The target was a C2 domain-containing protein from a bony vertebrate, with this sequence: MFAKVSPLPPDKHADSHSQDVQSAGELLLSISYLPAANRLGVVVMKARGLQSDKLKDSIDLSVKLALKHQTTKLKKKQTRRVKHKMNPVWNEMMMLEVPRELLSKSSLDLEVLNQAGPGEQESLGRCQLGLHASNTGLQHWQQMLDNPRKQIAMWHPLYD

The starting design was a 64-residue minibinder: DAIEALERLIEQIREIFEEYKEAIAKNGRRLSEEEIEEIAREYFSPMERQVKAALRDIREERQQ

Modelled complex:
């Protein structure tokens, strides 16, 4: 692992006594804020525990990122596609412009997509990072804000 | 595979390093080219070093 991974909090699905909500797998990513350039740096690293009922030959995985301020989409990016594997490794870096003053009310939405065939796209799960997100999404965003110019990686459970 | 993904990341680091320098230059501060280079290296040099170390570790494990 080339980036320092922040310890995950206990998986709430494993600890919940009130609901049996299962995650759709996990996504590992790092974030950092680069104030000199007003840029959010993201490395989409890998995923595990993904599930699809499609044939392995039709597996074609990518991650779509949407940076939002409050409810307004500011930027979107998408990783390259990784084929034939349900445990994909991207290690793909990207930067998104976001002014520093917008960070406290900004969020990053990530969605793992399977392009299972022409015109057939399947969502394999989503996570959100931001100060109004929950659990790992809140924790990761706060660590980024507290540690400018540092890469901090964290696993995020994915939900449909 | 993991080796190919890390090799690709090394190439991306070099490209994004130049984009980051350009973004710093546009950010309204009057910085010399040397100062912009130093700011960019402070972020990217540790990252590139860690990626190269990870790549070396995987290659050595496969040679055993």
């Amino acid at each position: 692992m080339f980036a320092k991974v922040s310890p995950l909090p206990p998986d709430k699905h494993a600890d919940s006594h009130s609901q049996d909500v299962q995650s759709a797998g996990e996504l590992l990513l790092s974030i950092s804020y680069l104030p000199a350039a007003n840029r959010l740096g993201v490395v989409v690293m890998k995923a595990r525990g993904l599930q699809s009922d499609k044939l392995k030959d039709s597996i074609d995985l990518s991650v779509k990122l949407a940076l939002k301020h409050q409810t307004t989409k500011l930027k979107k990016k998408q990783t390259r596609r990784v084929k034939h594997k349900m445990n994909p490794v991207w290690n793909e870096m990207m930067m998104l412009e976001v002014p520093r003053e917008l960070l406290s009310k900004s969020s990053l939405d990530l969605e793992v997509l399977n392009q299972a065939g022409p015109g057939e796209q399947e969502s394999l799960g989503r996570c959100q990072l931001g100060l109004h997100a929950s659990n790992t999404g809140l924790q990761h965003w706060q660590q980024m804000l507290d540690n400018p110019r540092k890469q901090i990686a964290m696993w995020h459970p994915l939900y449909d | 595979d993991a080796i190919e993904a890390l090799e690709r990341l090394i190439e991306q680091i070099r490209e994004i390093f130049e984009e980051y320098k350009e973004a710093i230059a546009k950010n309204g501060r009057r910085l010399s080219e040397e100062e912009i280079e130093e700011i960019a290296r402070e972020y990217f040099s540790p990252m590139e070093r860690q990626v190269k170390a990870a790549l070396r570790d995987i290659r050595e494990e496969r040679q055993q």

The site spanned target strands bearing Ser32, Leu34, Arg39, Asn91, Met93 and Met95, bordered by loop residues including Phe2, Ala36, Ala37, Arg80, Arg149 and Gln151. Two binder helices lay against it. Every structure and binding effect described here was predicted by computation, and none was measured. Each round made swaps in the parent sequence, meaning the best binder up to that point.

Round 1 changed phenylalanine 44 to proline in the second helix, where the ring had rested on the target's Met93. Under this variant, the predicted interaction was strongly disfavoured. No reliable complex emerged. Proline lacks the amide hydrogen a helix needs, so the swap probably disturbed the backbone as well as removing a hydrophobic contact.

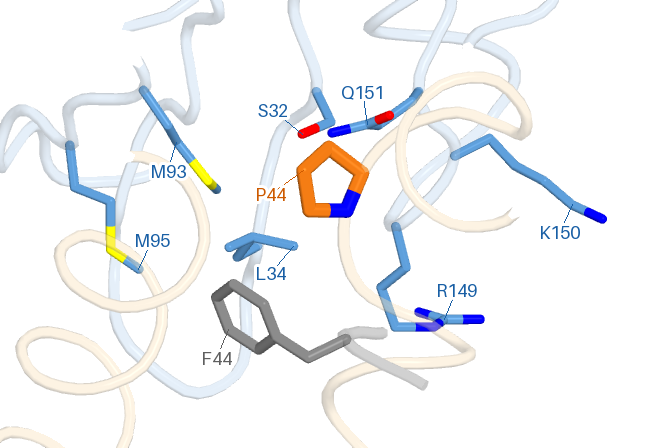
Phenylalanine 44 to proline, overlaid on the parent's pose near target Leu34, Met93 and Met95, with the old side chain gray, the new one orange and target residues blue. Only one of the repeated predictions is pictured each time, with dashes for its possible hydrogen bonds; the text counts only contacts that most of the models share.

Round 2 combined methionine 47 to alanine with alanine 54 to proline. Met47 had lain against the target's Met93 and Gln151, while Ala54 only grazed its Phe2. Per the model, binding fell far below that of the parent sequence. The binder could not be placed with confidence. Lost hydrophobic bulk, a kinked helix or both could have been responsible.

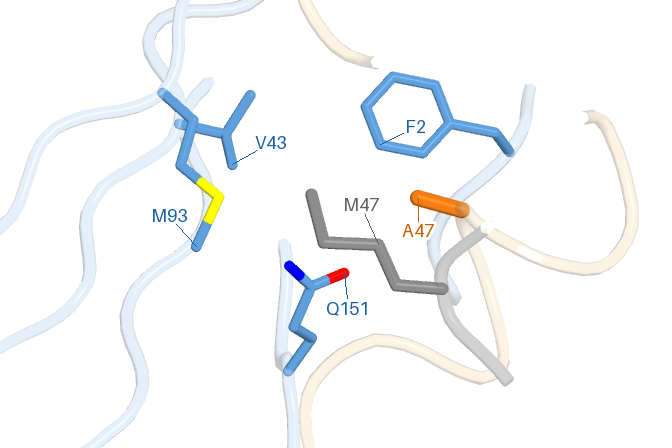
Methionine 47 to alanine, overlaid on the parent's pose beside target Phe2, Val43, Met93 and Gln151.

Round 3 changed leucine 9 to isoleucine, at a first-helix position touching the target's Phe2 and Asn91. In the modelled complex, the variant bound about as favourably as the parent sequence, which was retained. Ile9 kept both partners, while nearby contacts were reshuffled. The position apparently accepted either shape of this hydrophobic side chain.

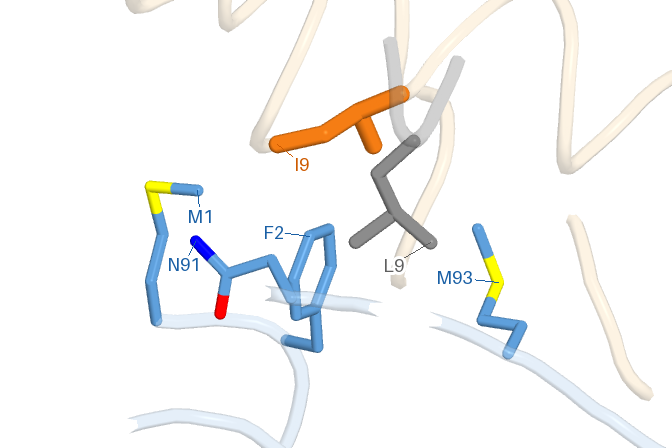
Leucine 9 to isoleucine, with target Met1, Phe2, Asn91 and Met93.

Round 4 changed isoleucine 39 to arginine in the second helix, where it had just brushed the target's Ala36. The prediction made this swap highly unfavourable to binding. Arg39 of the binder still only brushed Ala36, and binder Asn27 stopped packing there. These small changes hardly explained the result, although a charge may have suited this nonpolar corner poorly.

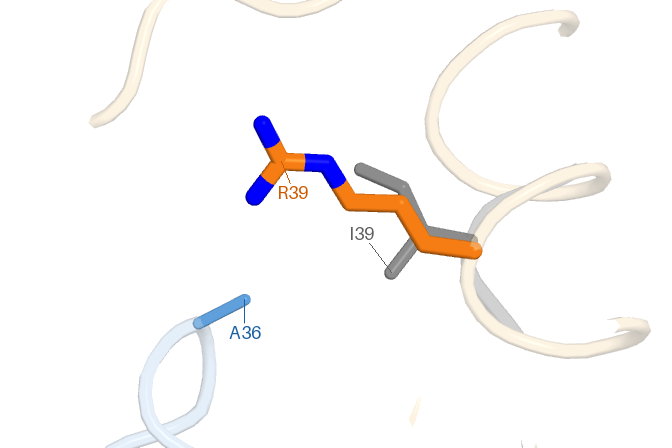
Isoleucine 39 to arginine, beside target Ala36.

Round 5 changed arginine 8 to glutamine. Arg8 had leaned against the target's Arg80, putting two positive charges close together. For predicted binding, the variant was inferior to the parent sequence. Gln8 found no lasting partner, and binder Leu6 left the target's Phe2. Arginines can stack despite their charge, so the packing may have been worth more than the repulsion cost.

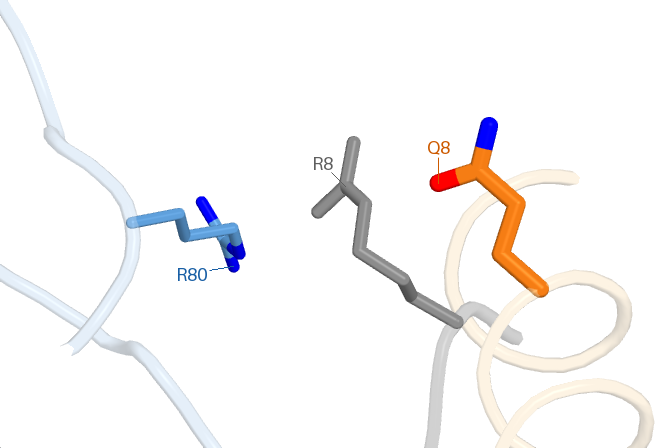
Arginine 8 to glutamine, beside target Arg80.

Round 6 paired glutamine 12 to phenylalanine with asparagine 27 to methionine. Gln12 had touched the target's Glu92 and hydrogen-bonded to its Met93 backbone. Asn27 had sat against target Ala36 and Ala37, bonding to the Ala36 backbone and to Asn38. The pair was predicted to reduce affinity sharply. No trustworthy pose was found. Neither replacement could make those hydrogen bonds, a plausible cause that could not be pinned on either swap.

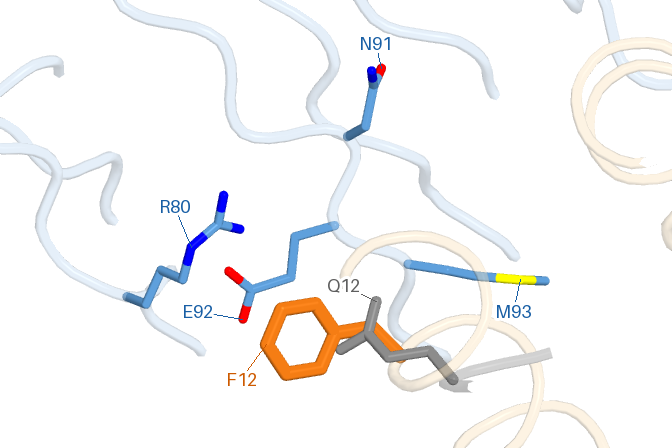
Glutamine 12 to phenylalanine, overlaid on the parent's pose near target Arg80, Asn91, Glu92 and Met93.

Round 7 changed valine 51 to methionine, where the valine had met the target's Phe2. With this swap, the computed interaction was heavily disfavoured. Met51 held no consistent contact, and binder Leu6 and Leu9 also lost Phe2, though binder Glu42 gained a salt bridge to target Arg149. The longer side chain probably disrupted the hydrophobic cluster around the ring.

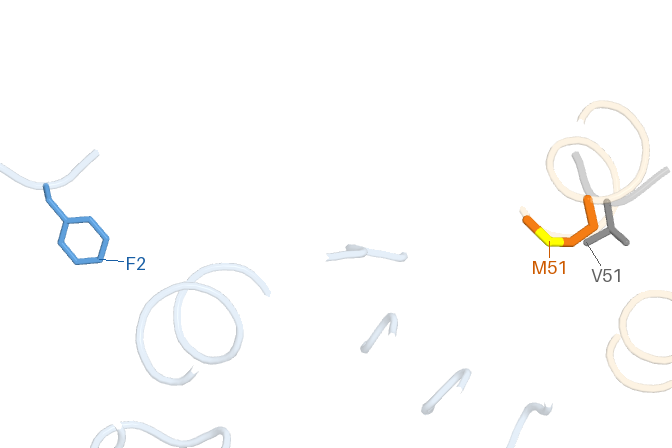
Valine 51 to methionine, beside target Phe2.

Round 8 changed leucine 6 to methionine, at another position that had touched the target's Phe2. Modelled binding moved downward relative to the parent sequence. Met6 only skimmed the target's Asn91. Branched leucine perhaps filled this edge of the cluster better than a flexible, unbranched chain.

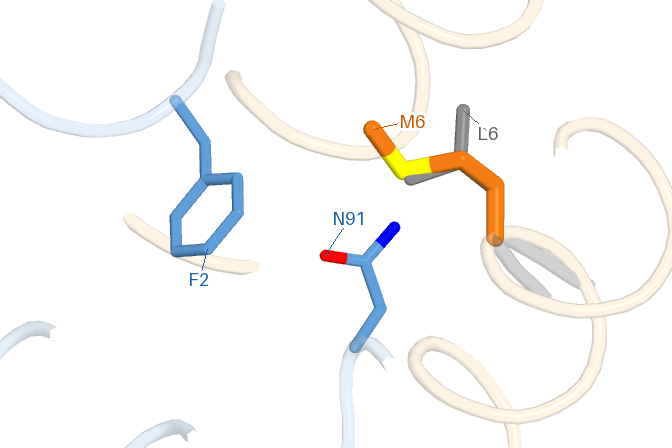
Leucine 6 to methionine, with target Phe2 and Asn91.

Round 9 changed isoleucine 16 to serine, in the first helix over the target's Met93 and Met95. In the computed complex, the variant bound more favourably, and it became the parent sequence. Ser16 still touched both methionines. Binder Leu9 reached target Met93, Leu6 moved from target Phe2 to Asn91, and Glu19 formed a salt bridge with target Arg39, while Asn27 lost its hold on target Ala36. A smaller side chain may have let the helix settle differently against the strands.

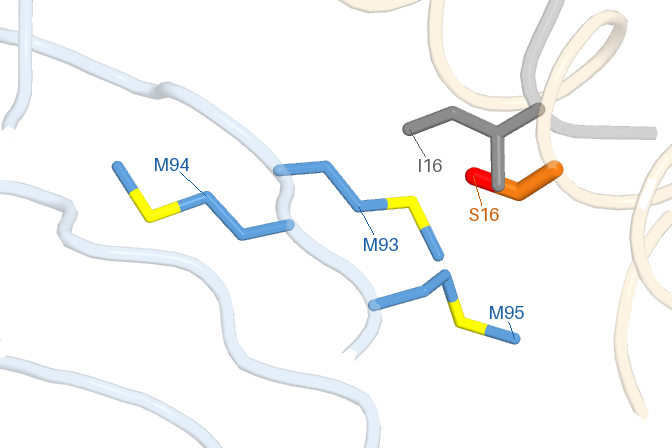
Isoleucine 16 to serine, with target Met93, Met94 and Met95.

Round 10 changed tyrosine 20 to leucine, where the ring had covered the target's Leu34 and Ala37. Judging by the model, this was very unfavourable to binding. Leu20 touched target Ala37 and Arg39 but missed Leu34, and the salt bridge from binder Glu19 disappeared. In this setting, the smaller residue seemed to leave the hydrophobic patch less well covered.

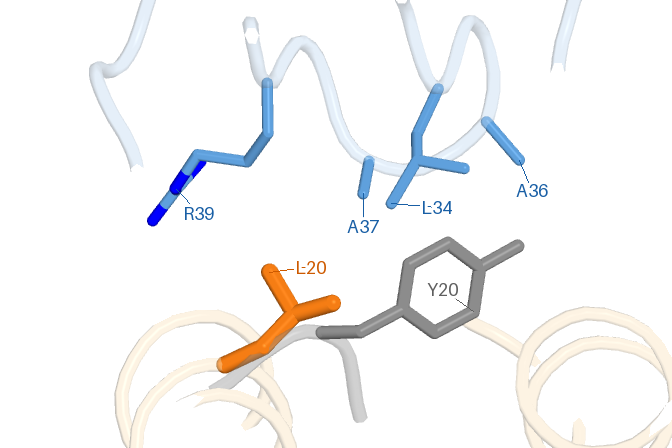
Tyrosine 20 to leucine, with target Leu34, Ala36, Ala37 and Arg39.

Round 11 changed tyrosine 43 to phenylalanine. This second-helix residue had hydrogen-bonded to the target's Ser32 and Gln151 and also lain against its Leu34 and Arg149. The predicted binder was far inferior to the parent sequence. It had no dependable pose. Since only a hydroxyl was removed, this version of the interface probably relied on that group's hydrogen bonds.

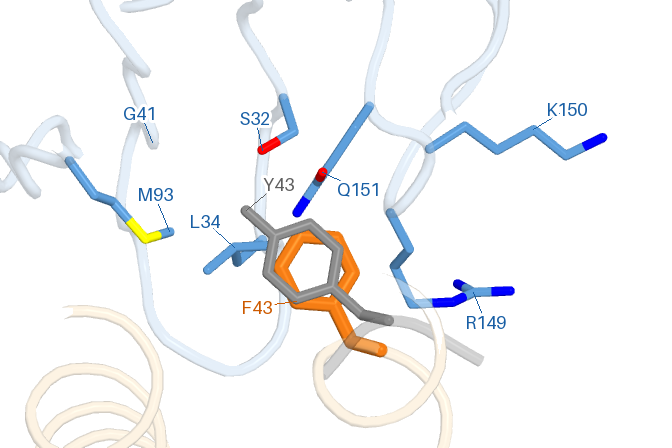
Tyrosine 43 to phenylalanine, with target Ser32, Leu34, Arg149 and Gln151.

Round 12 combined glutamate 18 to proline with tyrosine 20 to leucine. Glu18 had no regular target partner, and Tyr20 had covered the target's Leu34 and Ala37. Together the swaps were predicted to enhance affinity, and both entered the parent sequence. Leu20 now reached target Leu34 and Arg39. Binder Tyr43 gained target Met95 and a hydrogen bond from its own backbone to target Gln151, while Ser16 left both methionines. Pro18 stayed off the target, yet it alone distinguished this variant from that of round 10. It may have bent the first helix enough to seat the leucine, though it was never tested alone.

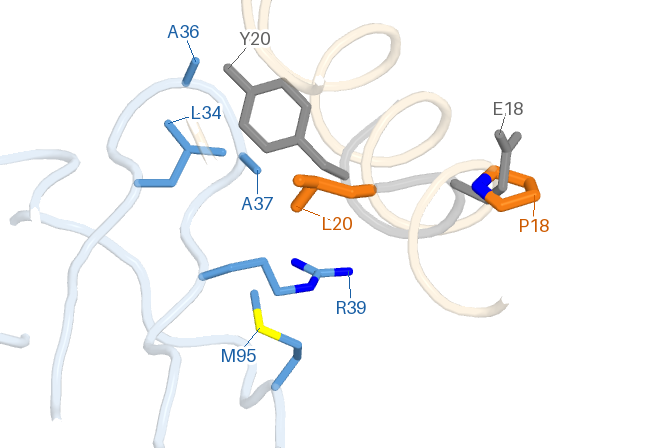
Glutamate 18 to proline and tyrosine 20 to leucine, with target Leu34, Ala37, Arg39 and Met95.

Round 13 paired alanine 5 to tryptophan with glutamine 12 to phenylalanine. Ala5 had lightly touched the target's Arg80, Val89, Trp90 and Asn91, and Gln12 had bonded to its Met93 backbone. Under this variant, the modelled interaction was much less favoured. Trp5 pressed against target Asn91, and Phe12 spread across target Met93, Met94 and Met95. The added packing perhaps failed to repay the lost hydrogen bond, or the tryptophan crowded its site.

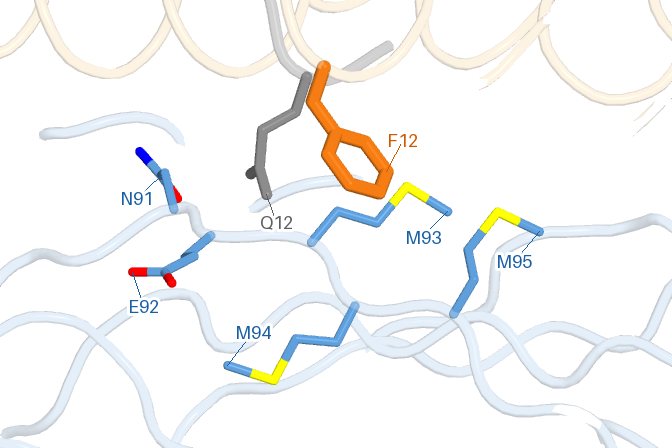
Glutamine 12 to phenylalanine, with target Glu92, Met93, Met94 and Met95.

Round 14 combined alanine 5 to arginine with alanine 23 to glycine. Ala5 had sat at the rim near the target's Trp90 and Asn91, and Ala23 against its Ala37. Per the model, binding dropped steeply. The binder shifted, with Arg5 only grazing Trp90 and Asn91 and Gly23 losing contact. A bulky charge at the rim or a helix loosened by glycine might have been to blame.

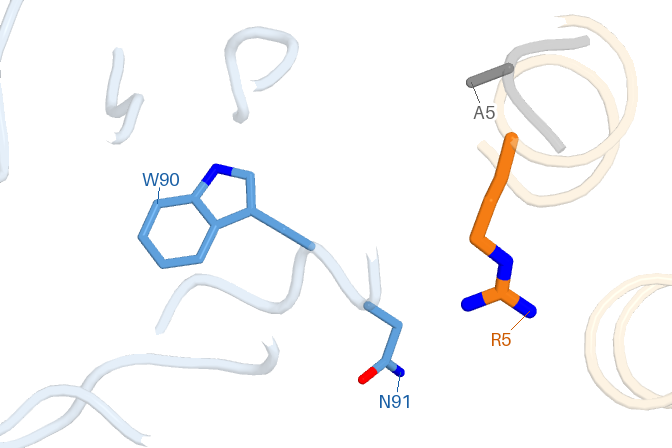
Alanine 5 to arginine, with the parent overlaid on the new pose near target Trp90 and Asn91.

Round 15 paired tyrosine 43 to phenylalanine with isoleucine 58 to leucine. Tyr43 had hydrogen-bonded to the target's Ser32 and touched its Leu34, Met95 and Arg149, while Ile58 had no steady partner. In the modelled complex, the variant bound about as well as the parent sequence, which stayed in place. Phe43 lost the Ser32 bond but kept the packing and its backbone bond to target Gln151, and Leu58 remained off the target. The ring's contacts since round 12 may have made the hydroxyl less necessary than in round 11, although a contribution from Leu58 could not be excluded.

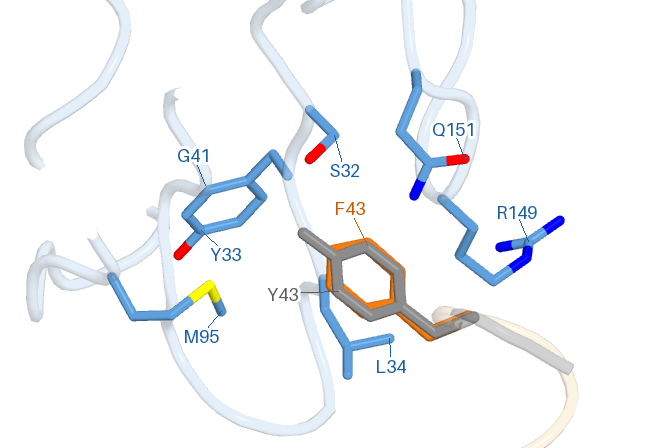
Tyrosine 43 to phenylalanine, with target Ser32, Leu34, Met95, Arg149 and Gln151.

Round 16 changed alanine 2 to glutamate at the start of the first helix, where the alanine had no persistent target contact. The swap seemed inconsequential for predicted binding and was not kept. Glu2 merely brushed the target's Val89, so it was probably too peripheral to matter.

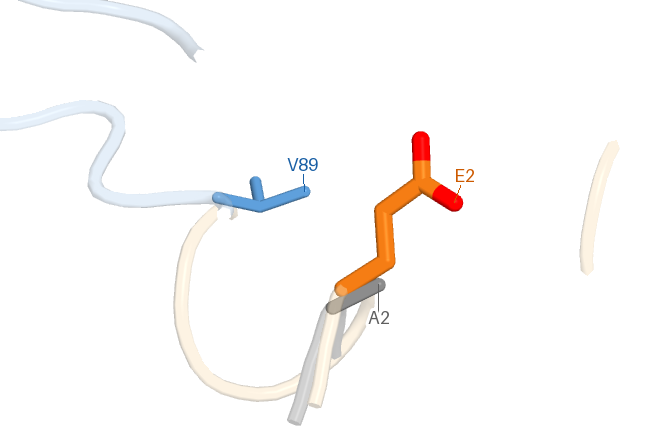
Alanine 2 to glutamate, beside target Val89.

The best design was therefore that of round 12, carrying isoleucine 16 to serine, glutamate 18 to proline and tyrosine 20 to leucine. It had a confidently modelled interface and was predicted to bind better than the start. Its sequence was: DAIEALERLIEQIRESFPELKEAIAKNGRRLSEEEIEEIAREYFSPMERQVKAALRDIREERQQ

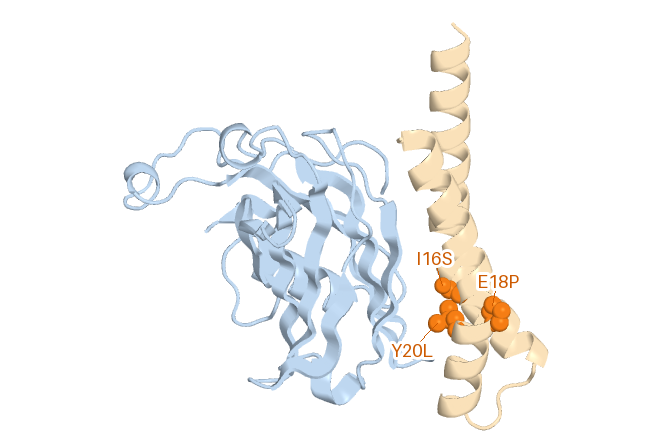
The whole final complex, with the target pale blue, the binder pale orange and the changed side chains as orange spheres.

The predictions favoured hydrophobic cover over the target's Phe2, Leu34 and Met93. Around Phe2, that meant leucine or isoleucine at binder position 9 and valine at 51, with Leu6 nearby and methionine disfavoured at both 6 and 51. Binder Phe44 and Met47 covered target Met93. Position 43 carried an aromatic ring across target Ser32, Leu34, Met95 and Arg149, with tyrosine the safer choice. In the first helix, the predictions preferred serine to isoleucine at 16, arginine to glutamine at 8, and leucine at 20 only alongside Pro18.

They also favoured keeping binder Gln12 for its bond to the target's backbone and Ala5 small, though both were only changed in paired swaps. The changes to avoid were arginine at binder position 39 and, on the evidence of one single and one paired swap, proline in the second helix.